# Mutating a nanobody against the sulfurtransferase TusA

The target was TusA from Rhodobacterales, a small sulfur-carrier protein. The site comprised a helix bearing both leucines and basic residues, the loop leading into it, and the edge of a neighboring strand. All structures and outcomes here came from a prediction model, not from measurement, and real binding may differ.

Target sequence: MEPTLTIDARGLLCPLPVLKLQKRIKSLAAGNVLELIADDPAAVIDVPHYCNESGNELVKTEERETSTAYFVRKIA

Starting nanobody: QVQLQESGGGLVQAGGSLRLSCAASGYTSGIELYGWYRQAPGKEREFVAAIDDDGNTDYADSVKGRFTISRDNAKNTVYLQMNSLKPEDTAVYYCAADRRYSDDGGYWGQGTQVTVSS

Predicted starting complex, target first:
């Protein structure tokens, strides 16, 4: 899956990765996908929670060696 | 590179106030987010407050109503006004910052000690 925007939030502790996601997803058109890369384990809980509350869709997560990528679709 | 330097920590009695500052230097254009975190001995670093470049704020439940985060973009400085301090607020307080178009994650300061005596 090819995201429209990738943001690197490694080295940040929650909630900062989600705050960055929330702010940057505003610039995307509906249907576009944002990739958030985070290494704080709390993001495993916080990103799905943000998606549920915001109405944006968590389309997949991808485990990487030292981080996790969260793919979030902007919903119109 | 962005360098962050905290200041304003110290010893204060319970019920008192302190104001922390965090000055950003280096390549500071485009800093989108500032945050304050704290770490007490033997505990994990925990979130305190955050502010974005539009002035939106977020606070940990344990400090809501007592602490206020603010920023002065002209000085590249973020502040934490801490009122009604309690002994459980004793910790090293760290400033964090993240740039809008960062490719290397966030930046952290070295911390400033806050000690609240009963």
């Amino acid at each position: 899956m090819e995201p429209t925007l990738t943001i690197d939030a490694r080295g940040l502790l929650c909630p900062l990765p989600v705050l960055k996601l929330q702010k940057r997803i505003k610039s995307l058109a509906a249907g576009n996908v944002l990739e958030l890369i985070a290494d704080d384990p709390a993001a495993v809980i916080d990103v799905p929670h943000y998606c549920n509350e915001s109405g944006n869709e968590l389309v997949k997560t991808e485990e990487r060696e030292t981080s996790t990528a969260y793919f979030v679709r902007k919903i119109a | 590179q962005v360098q962050l330097q905290e200041s304003g920590g110290g010893l204060v009695q319970a019920g008192g106030s302190l104001r922390l500052s965090c000055a950003a230097s280096g390549y500071t254009s485009g800093i989108e987010l500032y945050g304050w975190y704290r770490q007490a001995p033997g505990k994990e670093r925990e979130f305190v407050a955050a502010i974005d470049d539009d002035g939106n704020t977020d606070y940990a439940d344990s400090v809501k109503g007592r602490f206020t985060i603010s920023r002065d973009n002209a000085k590249n400085t973020v502040y934490l006004q801490m009122n009604s301090l309690k002994p459980e607020d004793t910790a090293v307080y760290y400033c964090a910052a993240d740039r809008r178009y960062s490719d290397d994650g966030g930046y952290w300061g070295q911390g400033t000690q806050v000690t609240v005596s009963s």

Numbering runs sequentially along each chain, not by an antibody scheme. At the start, the binder's framework residues Tyr37, Arg45, Phe47 and Trp108 covered the target's hydrophobic patch of Leu13, Pro15 and Leu16. The CDR loops faced a basic row on the target helix: Lys20, Lys23 and Arg24. Each trial was built on the baseline, meaning the best design so far, and compared with it. All mutations were in the binder.

1. The first trial combined Glu32→Ala + Arg99→Tyr. Glu32, in CDR1, formed a salt bridge with target Lys20 and lay against Lys23, while the backbone of Arg99, in CDR3, hydrogen-bonded to Lys20. The variant ranked far worse and was dropped. The model could not place it reliably on the target. Losing a carboxylate beside two lysines was a plausible cause, though the tyrosine may have contributed.

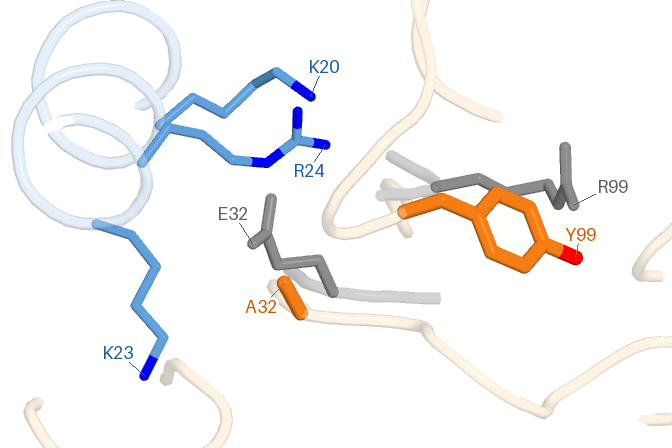
Glu32→Ala + Arg99→Tyr near target Lys20, Lys23 and Arg24, with old side chains gray, new ones orange and target residues blue. In every panel, a dashed line is a polar contact in that particular model; the text counts only contacts that most of the models share.

2. Arg100→Lys altered a CDR3 residue that rested against target Arg24 and hydrogen-bonded to it through the backbone. Predicted affinity was essentially unchanged, so the baseline stayed. Lysine kept both interactions and added a backbone hydrogen bond to target Lys20. In this loop, one long cation apparently served as well as the other.

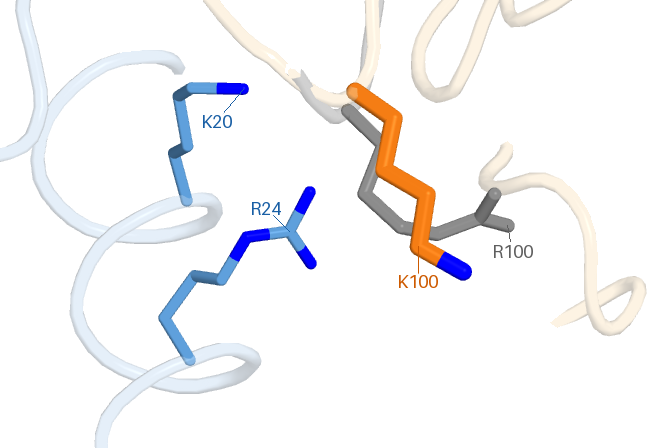
Arg100→Lys beside target Lys20 and Arg24.

3. Next came Asp52→Gly + Arg99→Thr. Asp52, in CDR2, only grazed target Lys23, and Arg99 had its backbone bond to Lys20. The pair was computed to be strongly unfavorable and was discarded. No dependable binding mode emerged. Removing an acid near the basic row could have hurt, as could putting a β-branched residue into CDR3.

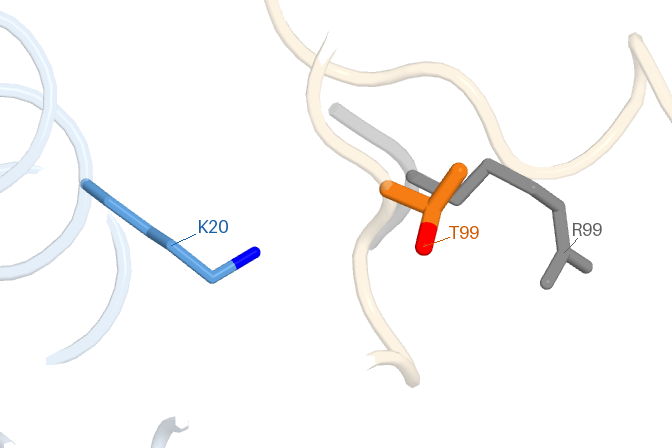
Arg99→Thr near target Lys20, with the variant superimposed on the baseline's pose.

4. Gly105→Ser + Gly106→Phe put side chains on adjacent CDR3 glycines. The first lightly contacted target Asp8 and Arg10, the second Arg10 and Leu12. This design ranked worse and was not kept. Its placement was uncertain, but the glycines may have supplied a backbone shape or close approach that larger residues could not.

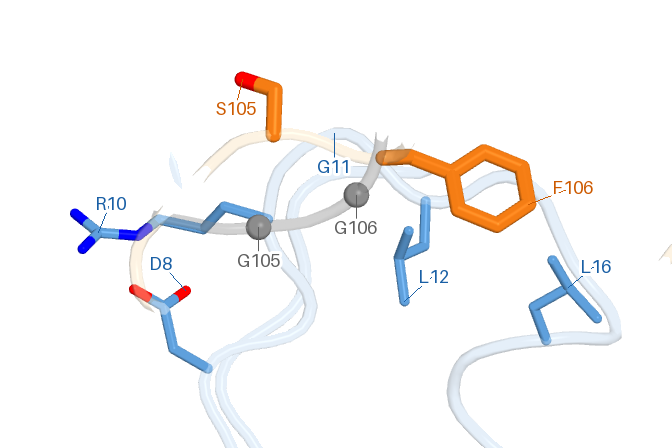
Gly105→Ser + Gly106→Phe with target Asp8, Arg10, Gly11, Leu12 and Leu16.

5. Tyr101→Asp + Ser102→Gly changed CDR3 residues that had only marginal contact with target Arg24 and Asp8, respectively. Predicted affinity increased, and both mutations entered the baseline. Asp101 formed a salt bridge with Arg24, while Gly102 remained at the fringe of Asp8. Charge pairing was the likeliest explanation, although the glycine may also have helped the loop settle.

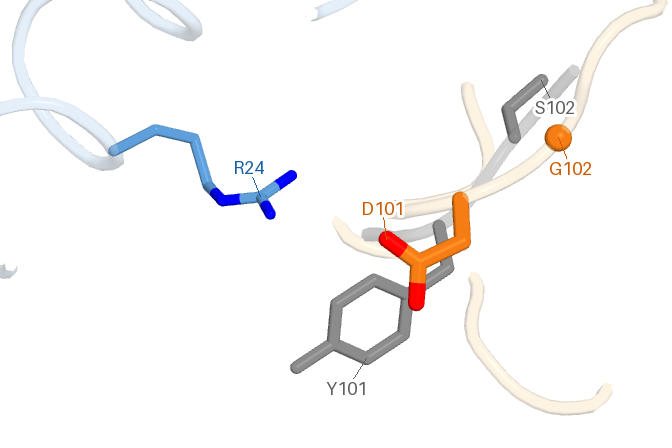
Tyr101→Asp + Ser102→Gly beside target Arg24.

6. Arg99→His + Asp101→Ser replaced the residue whose backbone bonded to target Lys20 and the new partner of target Arg24. The result was a decrease in predicted affinity, and the baseline stood. His99 preserved the backbone bond, but Ser101 made no persistent contact. A backbone bond that binder Arg100 had by then made to Lys20 also disappeared. This supported a role for the Asp101 salt bridge without isolating it.

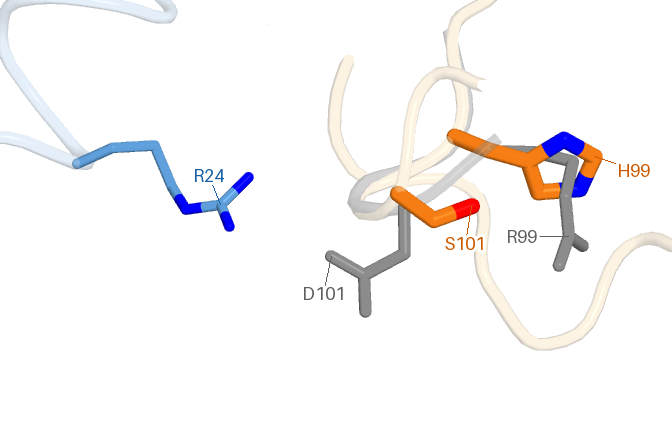
Arg99→His + Asp101→Ser near target Arg24.

7. Leu33→Glu placed an acid in CDR1 where leucine lay against target Lys20. It ranked far worse and was set aside. The model found no convincing arrangement for the complex. An acid beside a lysine might look attractive, but much of a lysine side chain is hydrocarbon, and target Leu16 and Leu19 were nearby. The glutamate probably put charge into a spot that needed a nonpolar group.

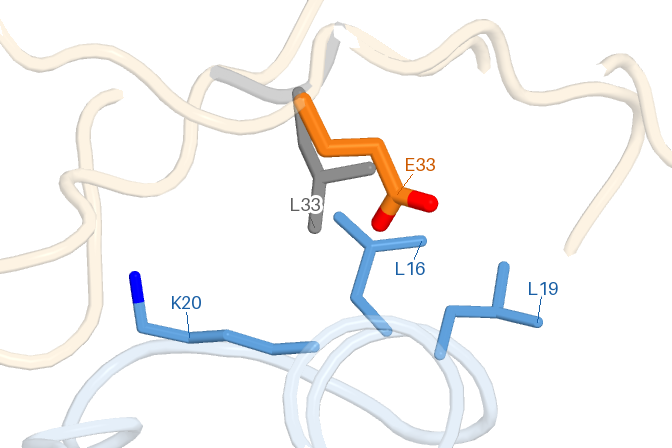
Leu33→Glu near target Leu16, Leu19 and Lys20, with the variant overlaid on the baseline's pose.

8. Asp54→Gly removed a CDR2 side chain that formed a salt bridge with target Lys23. The mutation was computed to be unfavorable, so the aspartate stayed. Glycine scarcely reached Lys23, and binder Arg100 lost its backbone bond to Lys20. Weaker charge complementarity was the probable cost, perhaps along with a looser loop.

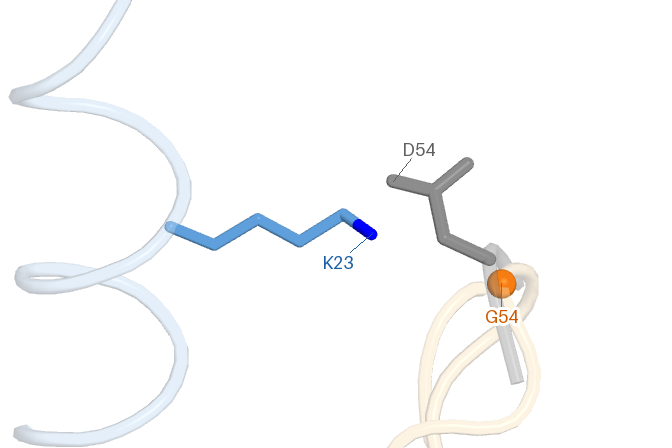
Asp54→Gly beside target Lys23.

9. Gly106→Ser was tested alone, at a point where the baseline's glycine made a main-chain hydrogen bond with the backbone of target Arg10. Predicted affinity fell, and the glycine was retained. Serine instead bonded to the backbone of target Gly11 and touched Leu12, and binder Asp58 met target Leu19. However, Arg100 lost its backbone bonds to the helix and Asp101 its salt bridge. Even a small side chain here seemed to displace CDR3, in keeping with trial 4.

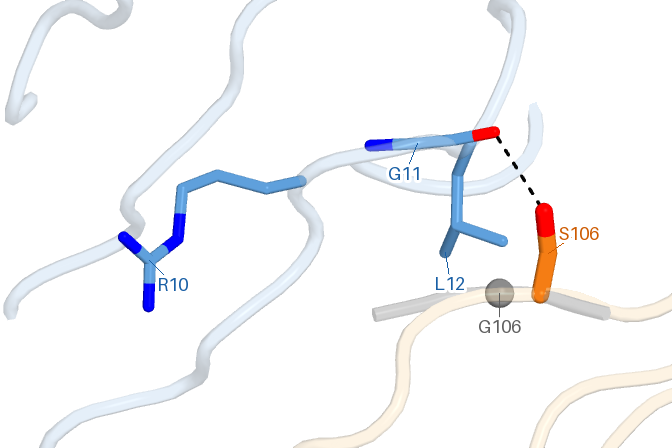
Gly106→Ser with target Arg10, Gly11 and Leu12.

10. Arg100→Asp reversed a charge. The arginine's backbone bonded to target Lys20 and Arg24, while its side chain lay against Arg24, positive beside positive. The variant ranked worse and was not adopted. Asp100 kept only the backbone bond to Arg24. Binder Glu32 gained a salt bridge to that arginine, but Asp101 lost its own, and Gly106 let go of target Arg10. Any relief of repulsion was apparently outweighed by rearrangement of the loop.

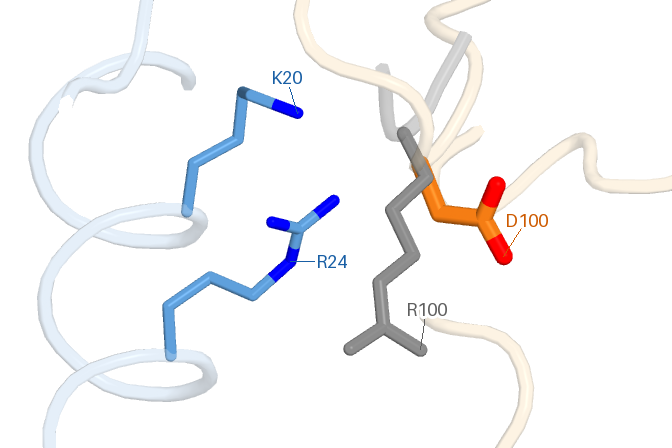
Arg100→Asp beside target Lys20 and Arg24.

11. Asp98→Leu exchanged a CDR3 residue that touched target Leu12 and Lys20 and formed a salt bridge with the latter. This was computed to be favorable, and Leu98 was carried forward. The leucine nestled against target Ala9, Leu12 and Lys20. Binder Glu32 also closed on Lys20, Leu33 reached Leu19, and the backbone of Gly105 bonded to Asp8. The surroundings were largely nonpolar, so hydrophobic burial was probably worth more than the salt bridge, especially with Glu32 still available to balance the lysine.

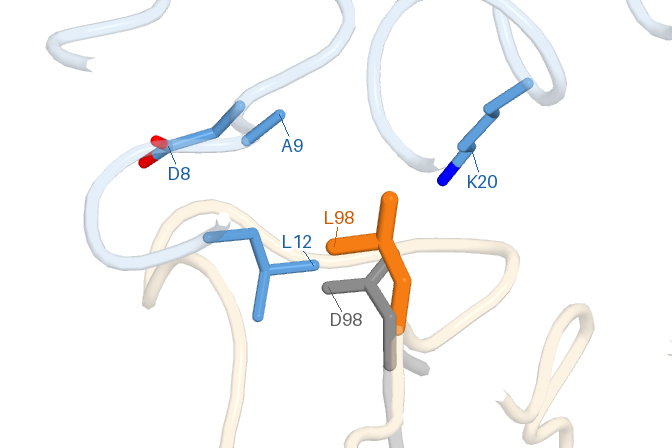
Asp98→Leu among target Asp8, Ala9, Leu12 and Lys20.

12. Gly102→Gln added a long side chain where glycine just brushed target Asp8. Predicted affinity decreased sharply, leaving the baseline in place. Glutamine reached target Leu5 and Thr6, but binder Gly105 lost its backbone bond to Asp8. The new contact may have come at the price of a loop conformation that glycine allowed.

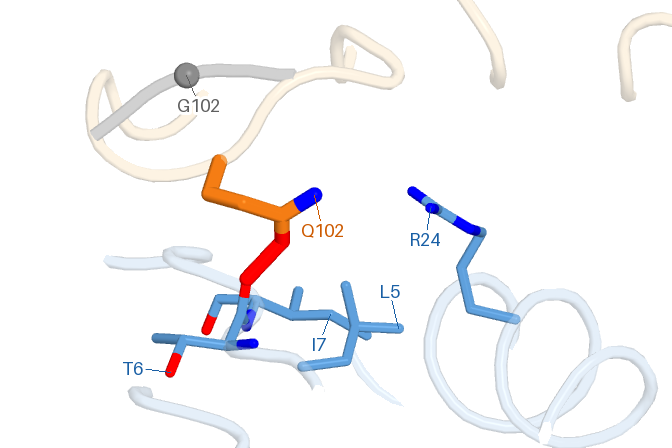
Gly102→Gln with target Leu5, Thr6, Ile7 and Arg24.

13. In Ala96→Thr + Asp103→Glu, both CDR3 residues grew slightly. Ala96 lay at the margin of target Leu12 and Leu16, and the backbone of Asp103 hydrogen-bonded to target Arg10. The combination ranked far worse and was abandoned. Thr96 remained marginal, and Glu103 only skimmed Asp8 and Arg10. The binder also lost the Glu32 salt bridge to Lys20 and the contacts of Leu33 with Leu19 and Leu98 with Ala9. This suggested a broad shift in fit that could not be assigned to either mutation.

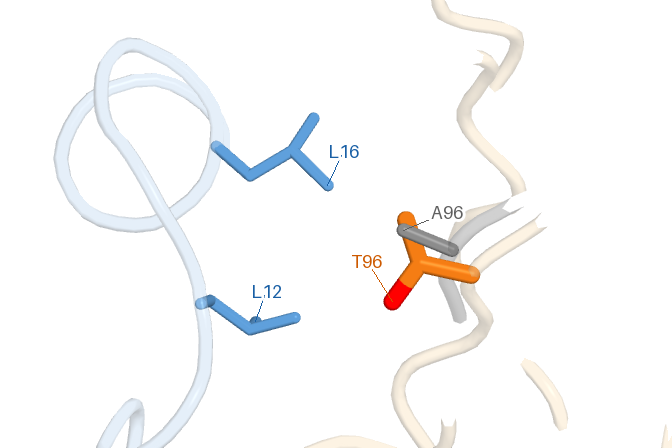
Ala96→Thr near target Leu12 and Leu16.

14. Asp103→Tyr changed that position alone, again starting from the backbone bond to target Arg10. Predicted affinity rose, and the tyrosine joined the baseline. The bond persisted and nothing new appeared, so the contacts did not explain the gain. Removing a negative charge near target Asp8 was one possibility.

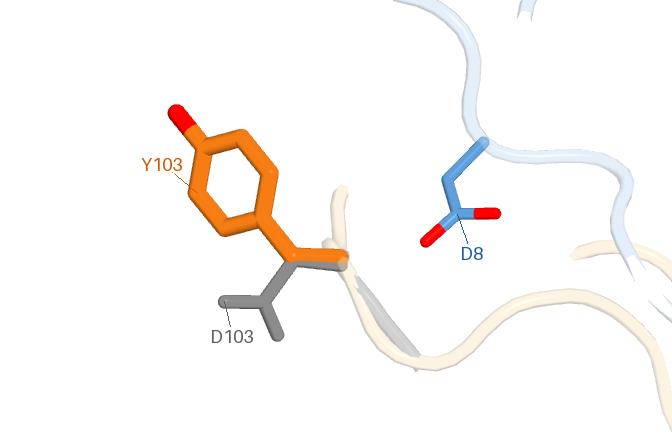
Asp103→Tyr near target Asp8.

15. Arg100→Lys was tried again on the current baseline, where the arginine's backbone bonded to target Lys20 and Arg24. It was computed to be strongly unfavorable, and arginine remained. Lysine kept the same bonds, leaving no visible cause. Since this mutation had been neutral in trial 2, its effect evidently depended on the rest of CDR3.

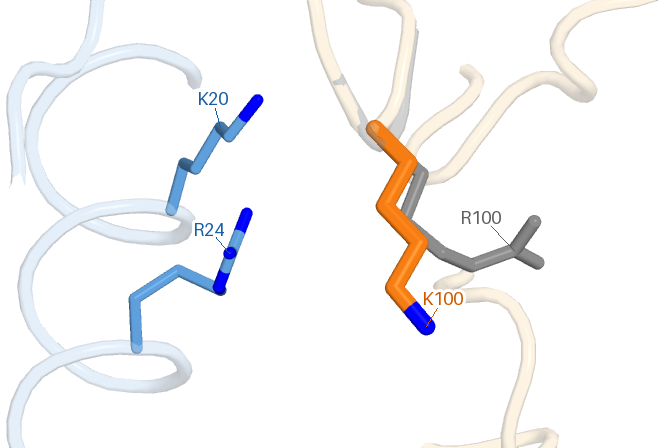
Arg100→Lys on the later baseline, beside target Lys20 and Arg24.

16. Arg99→Gln + Tyr103→Leu replaced residues whose backbones bonded to target Lys20 and Arg10, respectively. The variant ranked better and became the baseline. Gln99 kept its bond, while Leu103 traded the Arg10 bond for contact with target Thr6. Target Lys23 gained a salt bridge with binder Glu32 and lost those with Asp52 and Asp54. Less positive charge facing the helix and a nonpolar contact on the strand could each have helped.

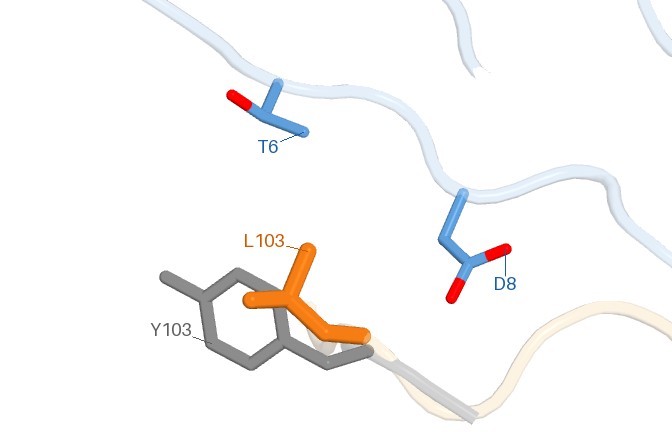
Tyr103→Leu beside target Thr6 and Asp8.

The design from trial 16 was the best overall, ranking far better than the start, with a confidently predicted interface. Its net mutations were Asp98→Leu + Arg99→Gln + Tyr101→Asp + Ser102→Gly + Asp103→Leu, all in CDR3.

Final nanobody: QVQLQESGGGLVQAGGSLRLSCAASGYTSGIELYGWYRQAPGKEREFVAAIDDDGNTDYADSVKGRFTISRDNAKNTVYLQMNSLKPEDTAVYYCAALQRDGLDGGYWGQGTQVTVSS

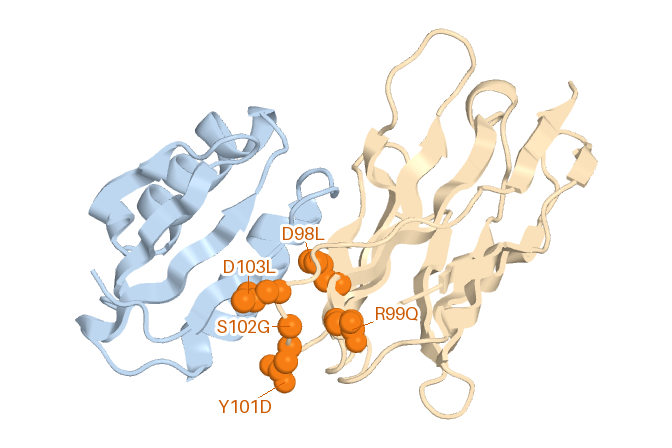
The final complex, with the target pale blue, the binder pale orange and side chains that differ from the start as orange spheres.

The predictions favored a binder with a nonpolar center and acids at the rim. Binder Leu33 and Leu98 covered target Ala9, Leu12, Leu16, Leu19 and the stem of Lys20, and both positions did better with leucine than with an acid. The framework's Tyr37, Arg45, Phe47 and Trp108, never varied, held the patch around target Leu13 and Pro15. Binder Glu32, Asp53 and Asp101 paired with the charges of target Lys20, Lys23 and Arg24. Asp54 was also preferred to glycine, though its salt bridge did not last.

Elsewhere, CDR3 bound mainly through its backbone. The predictions favored arginine at binder position 100, glycine at 102, 106 and probably 105, and an uncharged, fairly bulky residue at 103. Glutamine suited position 99 but was never tested alone. They argued against stripping acids from the rim, adding side chains to those glycines, or inserting an acid merely because a basic target residue was close.